Mutations in a minibinder against bacterial 8-oxo-dGTP diphosphatase

The target was a bacterial 8-oxo-dGTP diphosphatase: MPQNLKSILVAAAIIQKDNKIFIARRSPHKHLGGLWEFPGGKIEEGETDEECLYRELQEELGITINVKEFFMNNIHNYGNITINLKAYFCEIKSGEITLSDHDQYLWVLKNELDNYEFAPADLPFIKVMNAN

The starting design was a 69-residue minibinder: SEEEKEEIERFFSRIVELLERHKDLEAYRRAERMLKKFLEKYGNRDAALAAEDVLEIVERRIEEAEARQ

Folding the sequences together gives this model.
């Protein structure tokens, strides 16, 4: 199936371990470099959201994850194009984190998330998590 | 700003229109150039992530079109 330019689906993993949340910093050489984010990527044709996250986290972090549950999405419209970023709570099944696309990572408490400068697309997830 | 938001929206509308009207390598290469220039200007904006996603799609289409030639 061809990618639909009018509606692009992206998945993000909110990885939880011992009451902490994994965050990763975009490489300084990338657009929005130096900003923190929840790792993930574009959902490819024929993939489920879970398959996408499994593939992306192996590629980016060298780990295998379990996708636990859908959290929420953040939908942005830019003229005739829509980006639908879907966030899932995840946990690590196996492996040790090895960065390939990010330059740094941290495990932080939920109430510490506001101490970090995030890519704008992830801000709604943090706002909702901290409202509860 | 509102003016910047409108410019960004016009950009993405132009990209979609170009790629919907033309299904050939020349159009894909043009879209690629437009997206790269957009990222040079707006690389620090929320919209940069969207442009990266579209660029990835366009680059895949280029690869597919080249394979058919």
């Amino acid at each position: 199936m061809p990618q639909n330019l009018k509606s692009i689906l992206v998945a993000a993993a909110i990885i939880q371990k011992d009451n902490k949340i994994f965050i990763a910093r975009r490489s300084p050489h990338k657009h929005l470099g130096g900003l923190w984010e929840f790792p993930g990527g574009k959902i490819e044709e024929g993939e489920t959201d879970e398959e996408c996250l499994y593939r992306e986290l192996q590629e980016e972090l060298g780990i295998t994850i379990n996708v636990k549950e859908f959290f929420m999405n953040n939908i942005h419209n830019y003229g005739n194009i829509t980006i639908n970023l879907k966030a899932y709570f995840c946990e690590i099944k196996s492996g040790e984190i090895t960065l390939s696309d990010h330059d740094q990572y941290l495990w932080v408490l939920k109430n510490e998330l506001d101490n970090y400068e995030f890519a704008p697309a992830d801000l709604p997830f943090i706002k909702v998590m901290n409202a509860n | 700003s509102e003016e910047e938001k409108e410019e960004i929206e016009r950009f993405f509308s132009r990209i979609v229109e170009l790629l919907e009207r033309h299904k050939d390598l020349e159009a894909y290469r043009r879209a690629e150039r437009m997206l790269k220039k957009f990222l040079e200007k707006y690389g620090n904006r929320d919209a940069a992530l969207a442009a990266e996603d579209v660029l990835e799609i366009v680059e895949r289409r280029i690869e597919e079109a080249e394979a058919r030639q």

All structures and binding outcomes described here came from computation rather than experiment.

Trial 1 introduced R61Y in binder helix 3, where the arginine had only grazed target Q3 and L5. With this mutation, the predicted interaction was essentially unaltered, and the starting design remained the baseline. The tyrosine lay against target P2 and hydrogen-bonded to the Q3 backbone, but binder S13 lost its bond to target N80, possibly offsetting the gain.

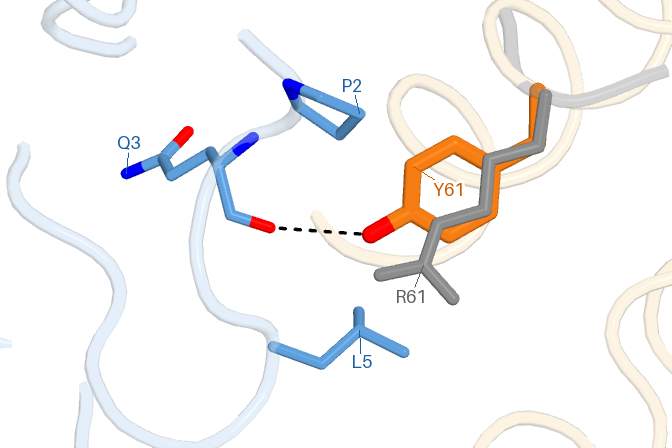
R61Y beside target P2, Q3 and L5, with the old side chain in gray, the new one in orange and target residues in blue. Throughout, dashed lines are the polar contacts of just the one model drawn; the text follows the consensus of the predictions, so the two can differ.

Trial 2 made E9D in helix 1, shortening a glutamate that rested against target Y78 and G79. Relative to the baseline, predicted binding was stronger, and E9D was carried forward. The aspartate gave up the Y78 contact but hydrogen-bonded to the G79 backbone, suggesting that the shorter side chain positioned its carboxylate better for this target loop.

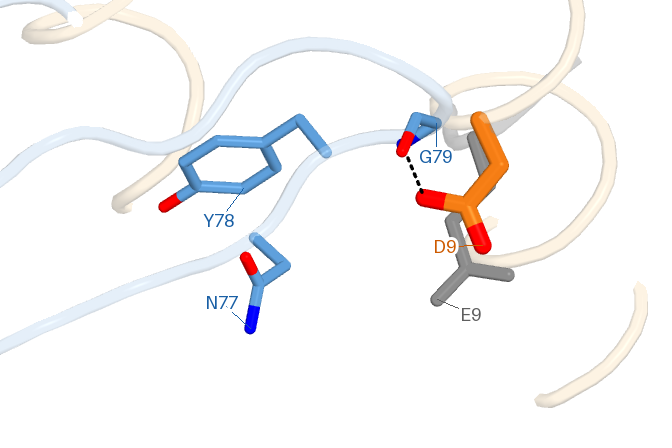
E9D beside target N77, Y78 and G79.

Trial 3 combined E20Y and E56Q, replacing glutamates that formed salt bridges with target K6 and K42, respectively. The pair was predicted to be strongly affinity-reducing and was discarded. No reliable binding arrangement emerged. Removing the charge partners of both lysines was a plausible cause, although neither mutation was tested alone.

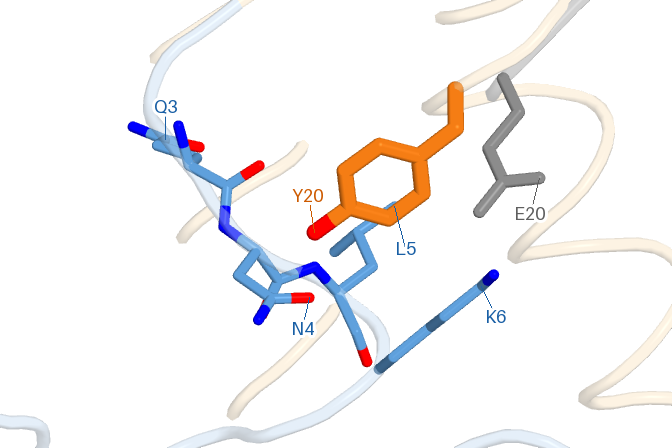
E20Y overlaid on the earlier design's pose, with target Q3, N4, L5 and K6.

Trial 4 tested F12V in helix 1, where the phenylalanine lay against target Y78 and I81. Once valine was introduced, the modelled interaction weakened greatly, and F12 was retained. The binder could not be placed with confidence, probably because a small branched side chain could not replace the ring on this hydrophobic patch.

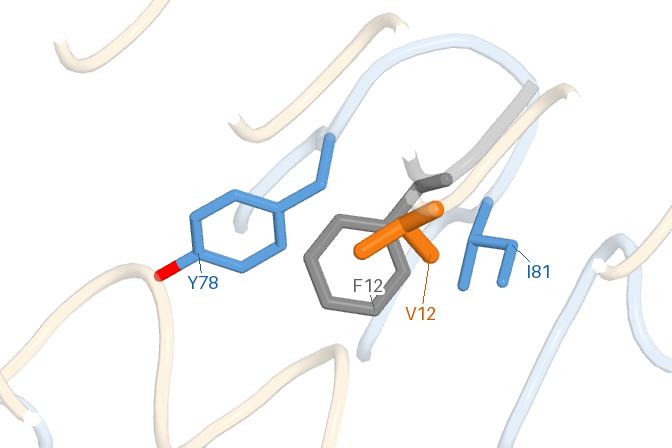
F12V overlaid on the earlier design's pose, with target Y78 and I81.

Trial 5 combined L39S, A47K and I57Q. Binder L39, in helix 2, had contacted target H31, while in helix 3, A47 met target Y78 and I57 met target Q3, L5, I8 and K42. Against the baseline, predicted binding was far weaker, and the set was dropped. The complex was poorly defined, perhaps because all three mutations put polar groups at sites of nonpolar packing.

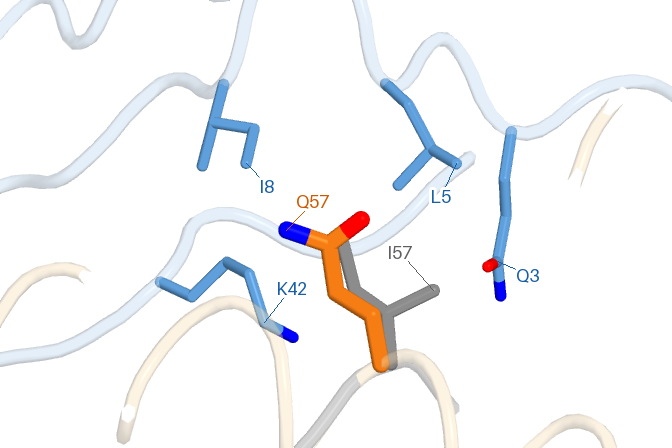
I57Q overlaid on the earlier design's pose, with target Q3, L5, I8 and K42.

Trial 6 paired F12Y, at the contact with target Y78 and I81, with I57Y, at the contact with target Q3, L5, I8 and K42. The computed effect was affinity-reducing, so neither was kept. Binder Y12 preserved its partners, but Y57 lay against target P2 and L5, and the binder shifted, losing its hydrogen bond to target N80. Excess bulk at position 57 may have caused the shift, though the added hydroxyl at position 12 could also have mattered.

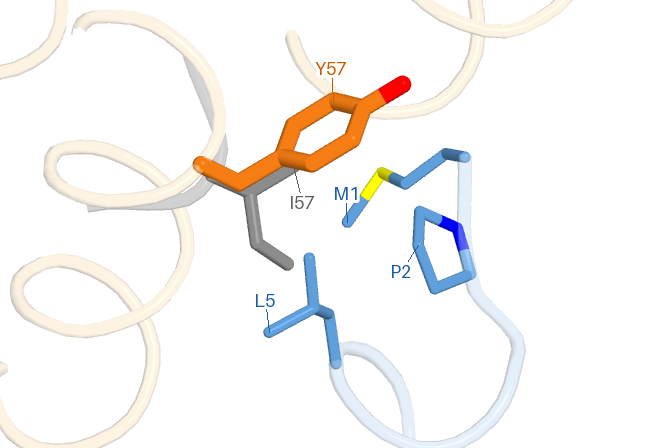
I57Y with target M1, P2 and L5, the old binder overlaid on the new pose.

Trial 7 made R60H in helix 3, replacing an arginine that formed a salt bridge with target E44 but sat near the positive charge of target K42. After the mutation, the predicted interaction remained much the same, and the baseline stood. The histidine only brushed target M1. The lost attraction and the relieved repulsion may have cancelled.

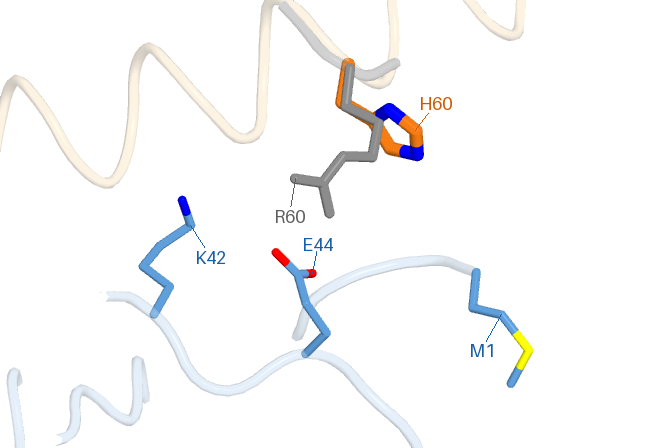
R60H with target M1, K42 and E44.

Trial 8 combined D9M and L39N, altering the residues that bonded to the target G79 backbone and contacted target H31, respectively. Compared with the baseline, expected binding was much weaker, and both were discarded. No dependable model of the complex was obtained. Methionine could not reproduce the carboxylate's hydrogen bond and asparagine offered less nonpolar surface, so either could have contributed.

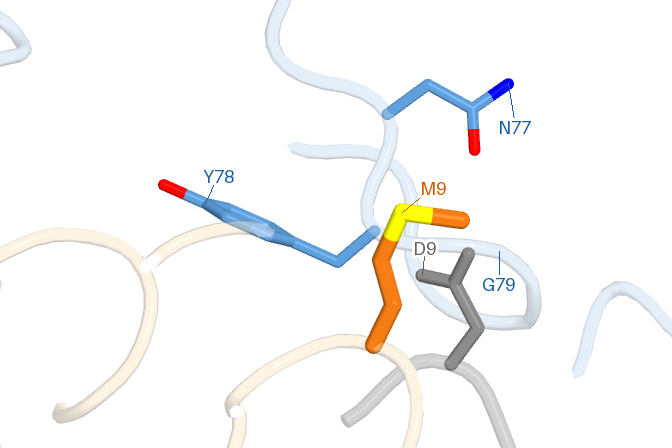
D9M with target N77, Y78 and G79.

Trial 9 introduced D9R, A50L and E56D. Binder D9 had bonded to target G79, A50 sat against target Y78 and I83, and E56 paired with target K42. The set was predicted to reduce affinity sharply and was rejected. The binding arrangement was uncertain. Charge reversal at position 9, crowding at 50 and shorter reach at 56 were all possible causes.

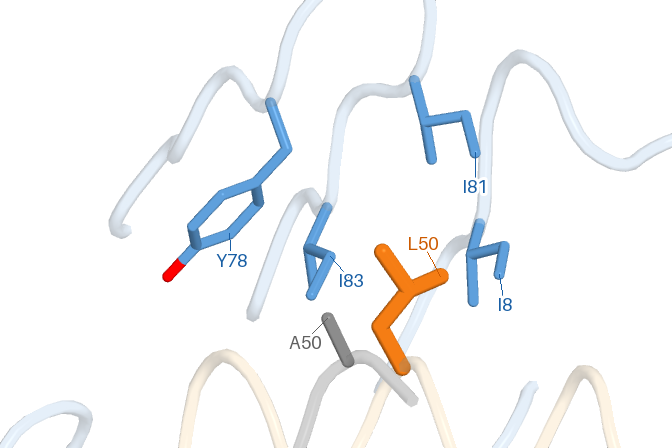
A50L with target I8, Y78, I81 and I83.

Trial 10 combined E20M, D46L and V54F. Binder E20 had paired with target K6, D46 touched target P120, and V54 made only marginal contact with target L5, I8 and I81. With these mutations in place, the modelled interaction weakened greatly, and the baseline was retained. The binder found no well-defined position, which might have reflected the loss of acidic groups or a ring too large for position 54.

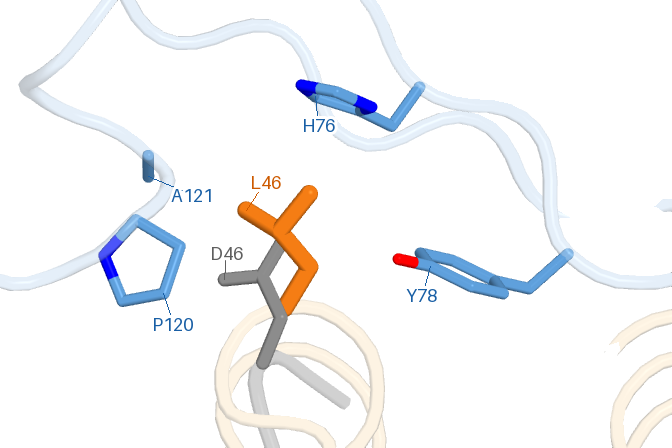
D46L with target H76, Y78, P120 and A121.

Trial 11 made D9H, E20F and R60Q, replacing the binder's polar partners for target G79, K6 and E44, respectively. Predicted binding was far weaker than for the baseline, and none was kept. New contacts could not be assigned reliably. Because R60H had been tolerated, the mutations at positions 9 and 20 seemed the likelier causes.

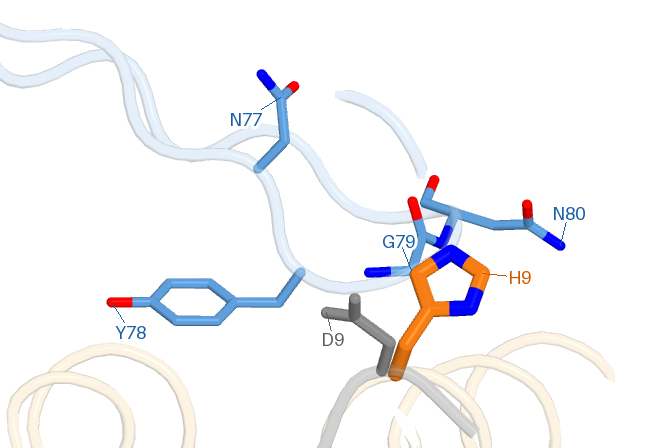
D9H overlaid on the earlier design's pose, with target N77, Y78, G79 and N80.

Trial 12 introduced L49W and D53Y in helix 3. The leucine had contacted target L32, while the aspartate scarcely reached target I8, V10 and K42. The pair was computed to be affinity-enhancing and entered the baseline. Binder W49 settled against target H76, Y78, I83, L85 and A121, and Y53 against target I8, V10 and K42. Together, the rings probably buried enough of the largely hydrophobic strand surface to outweigh the loss of the salt bridge between binder E56 and target K42.

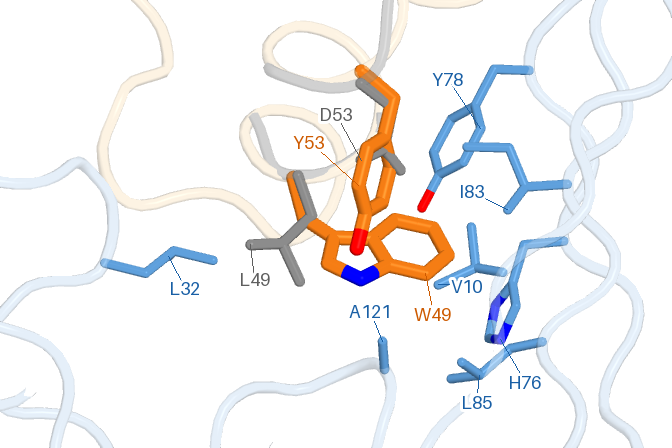
L49W and D53Y with target V10, L32, H76, Y78, I83, L85 and A121.

Trial 13 tested F12L, replacing the ring that lay against target Y78 and I81. Once leucine was introduced, the predicted interaction weakened sharply, and F12 stayed. Leucine reached the same target residues, so the contacts alone did not explain the loss. Taken with F12V, the result suggested that this site needed a broad aromatic face as well as hydrophobicity.

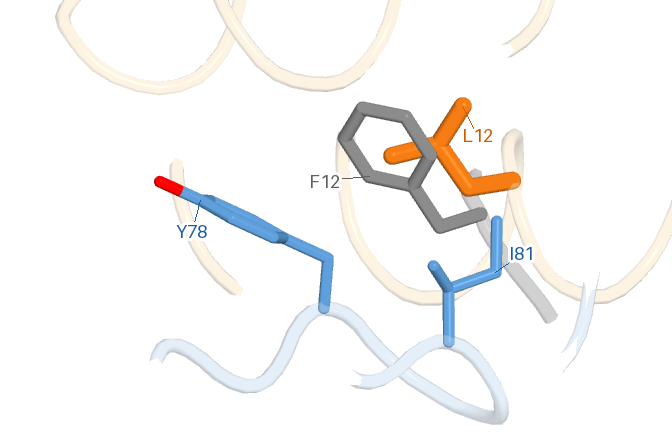
F12L with target Y78 and I81.

Trial 14 made S13Q in helix 1, where the serine hydrogen-bonded to the backbone of target N80. Against the baseline, modelled binding was about equivalent, and the mutation was not adopted. Glutamine rested against target G79 and N80 without that bond, apparently trading it for packing of similar value.

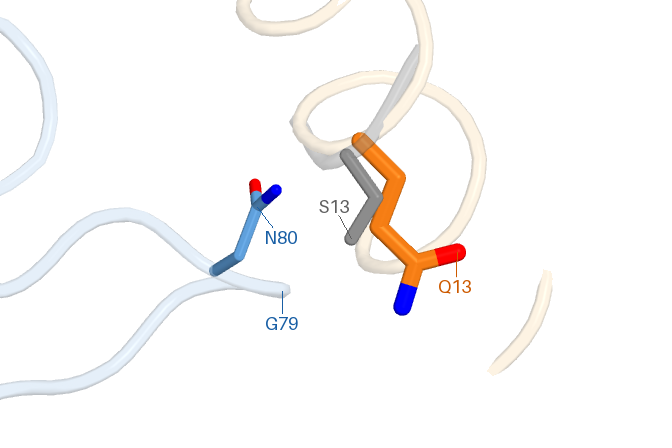
S13Q with target G79 and N80.

Trial 15 made S13D, again replacing the serine bonded to target N80. This mutation was predicted to enhance affinity and was carried forward. Aspartate kept the backbone bond, formed an additional hydrogen bond to N80 and touched target G79. As at binder position 9, a short carboxylate appeared well suited to the hydrogen-bond donors of this loop.

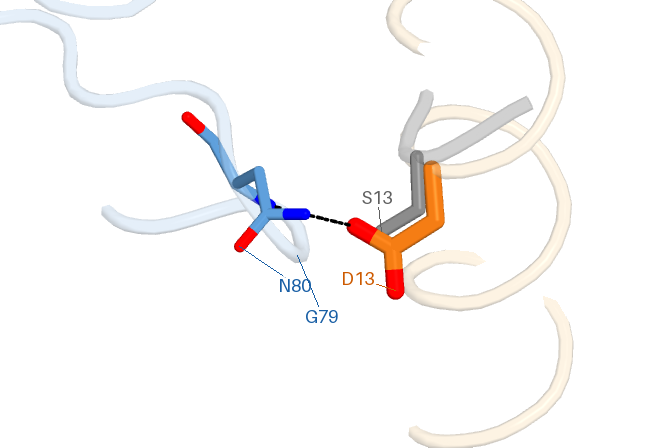
S13D with target G79 and N80.

Trial 16 combined R10E, I57V and R61Y. Binder R10 had no persistent target contact, I57 lay against target L5, I8 and K42, and R61 by now bonded to the target Q3 backbone. With all three introduced, the computed interaction strengthened, and they were kept. Binder E10 still lacked a steady partner, V57 retained the isoleucine's contacts and added target Q3, and Y61 bonded to the backbones of target Q3 and L5 while resting on L5. A closer fit to the target's N-terminal segment was a possible reason. No single mutation could be credited, and R61Y alone had been neutral in the starting design.

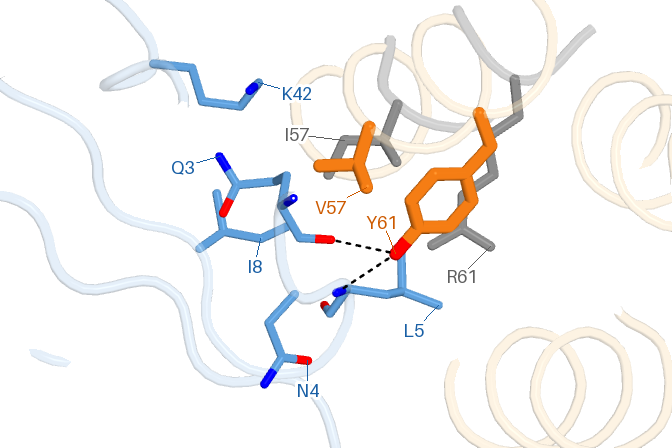
I57V and R61Y with target Q3, N4, L5, I8 and K42.

The best design overall carried E9D, R10E, S13D, L49W, D53Y, I57V and R61Y. Its interface was modelled with confidence, and it was predicted to bind far better than the starting design.

Its sequence was: SEEEKEEIDEFFDRIVELLERHKDLEAYRRAERMLKKFLEKYGNRDAAWAAEYVLEVVERYIEEAEARQ

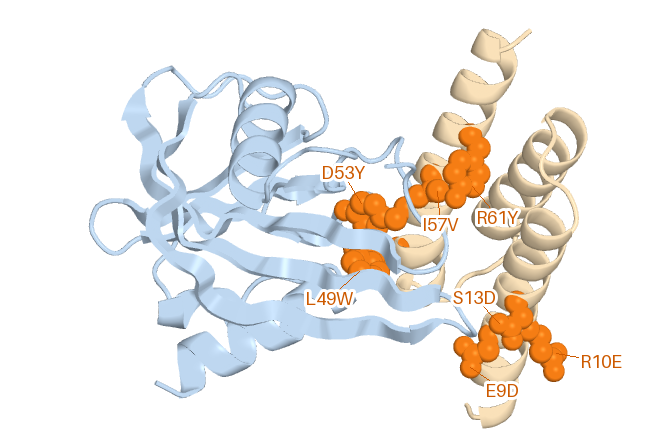
The final complex, with the target in pale blue, the binder in pale orange and side chains that differ from the start as orange spheres.

Overall, the predictions favored a binder with an aromatic core at the interface: F12 against target Y78 and I81, and W49 with Y53 across the target strands bearing I8, V10, I83 and L85. Beside this core, they favored short hydrogen-bond acceptors, D9 and D13, facing the target's G79–N80 loop. Along the target's N-terminal segment, the preferred combination included a compact nonpolar residue at binder position 57 and tyrosine at 61, whereas the salt bridge from position 60 was dispensable.

The clearest thing to avoid was a smaller aliphatic residue at binder position 12. On the weaker evidence of combined mutations, the predictions also disfavored replacing D9, removing the E20 charge opposite target K6, making positions 39, 47 or 57 polar, and adding bulk at 50, 54 or 57.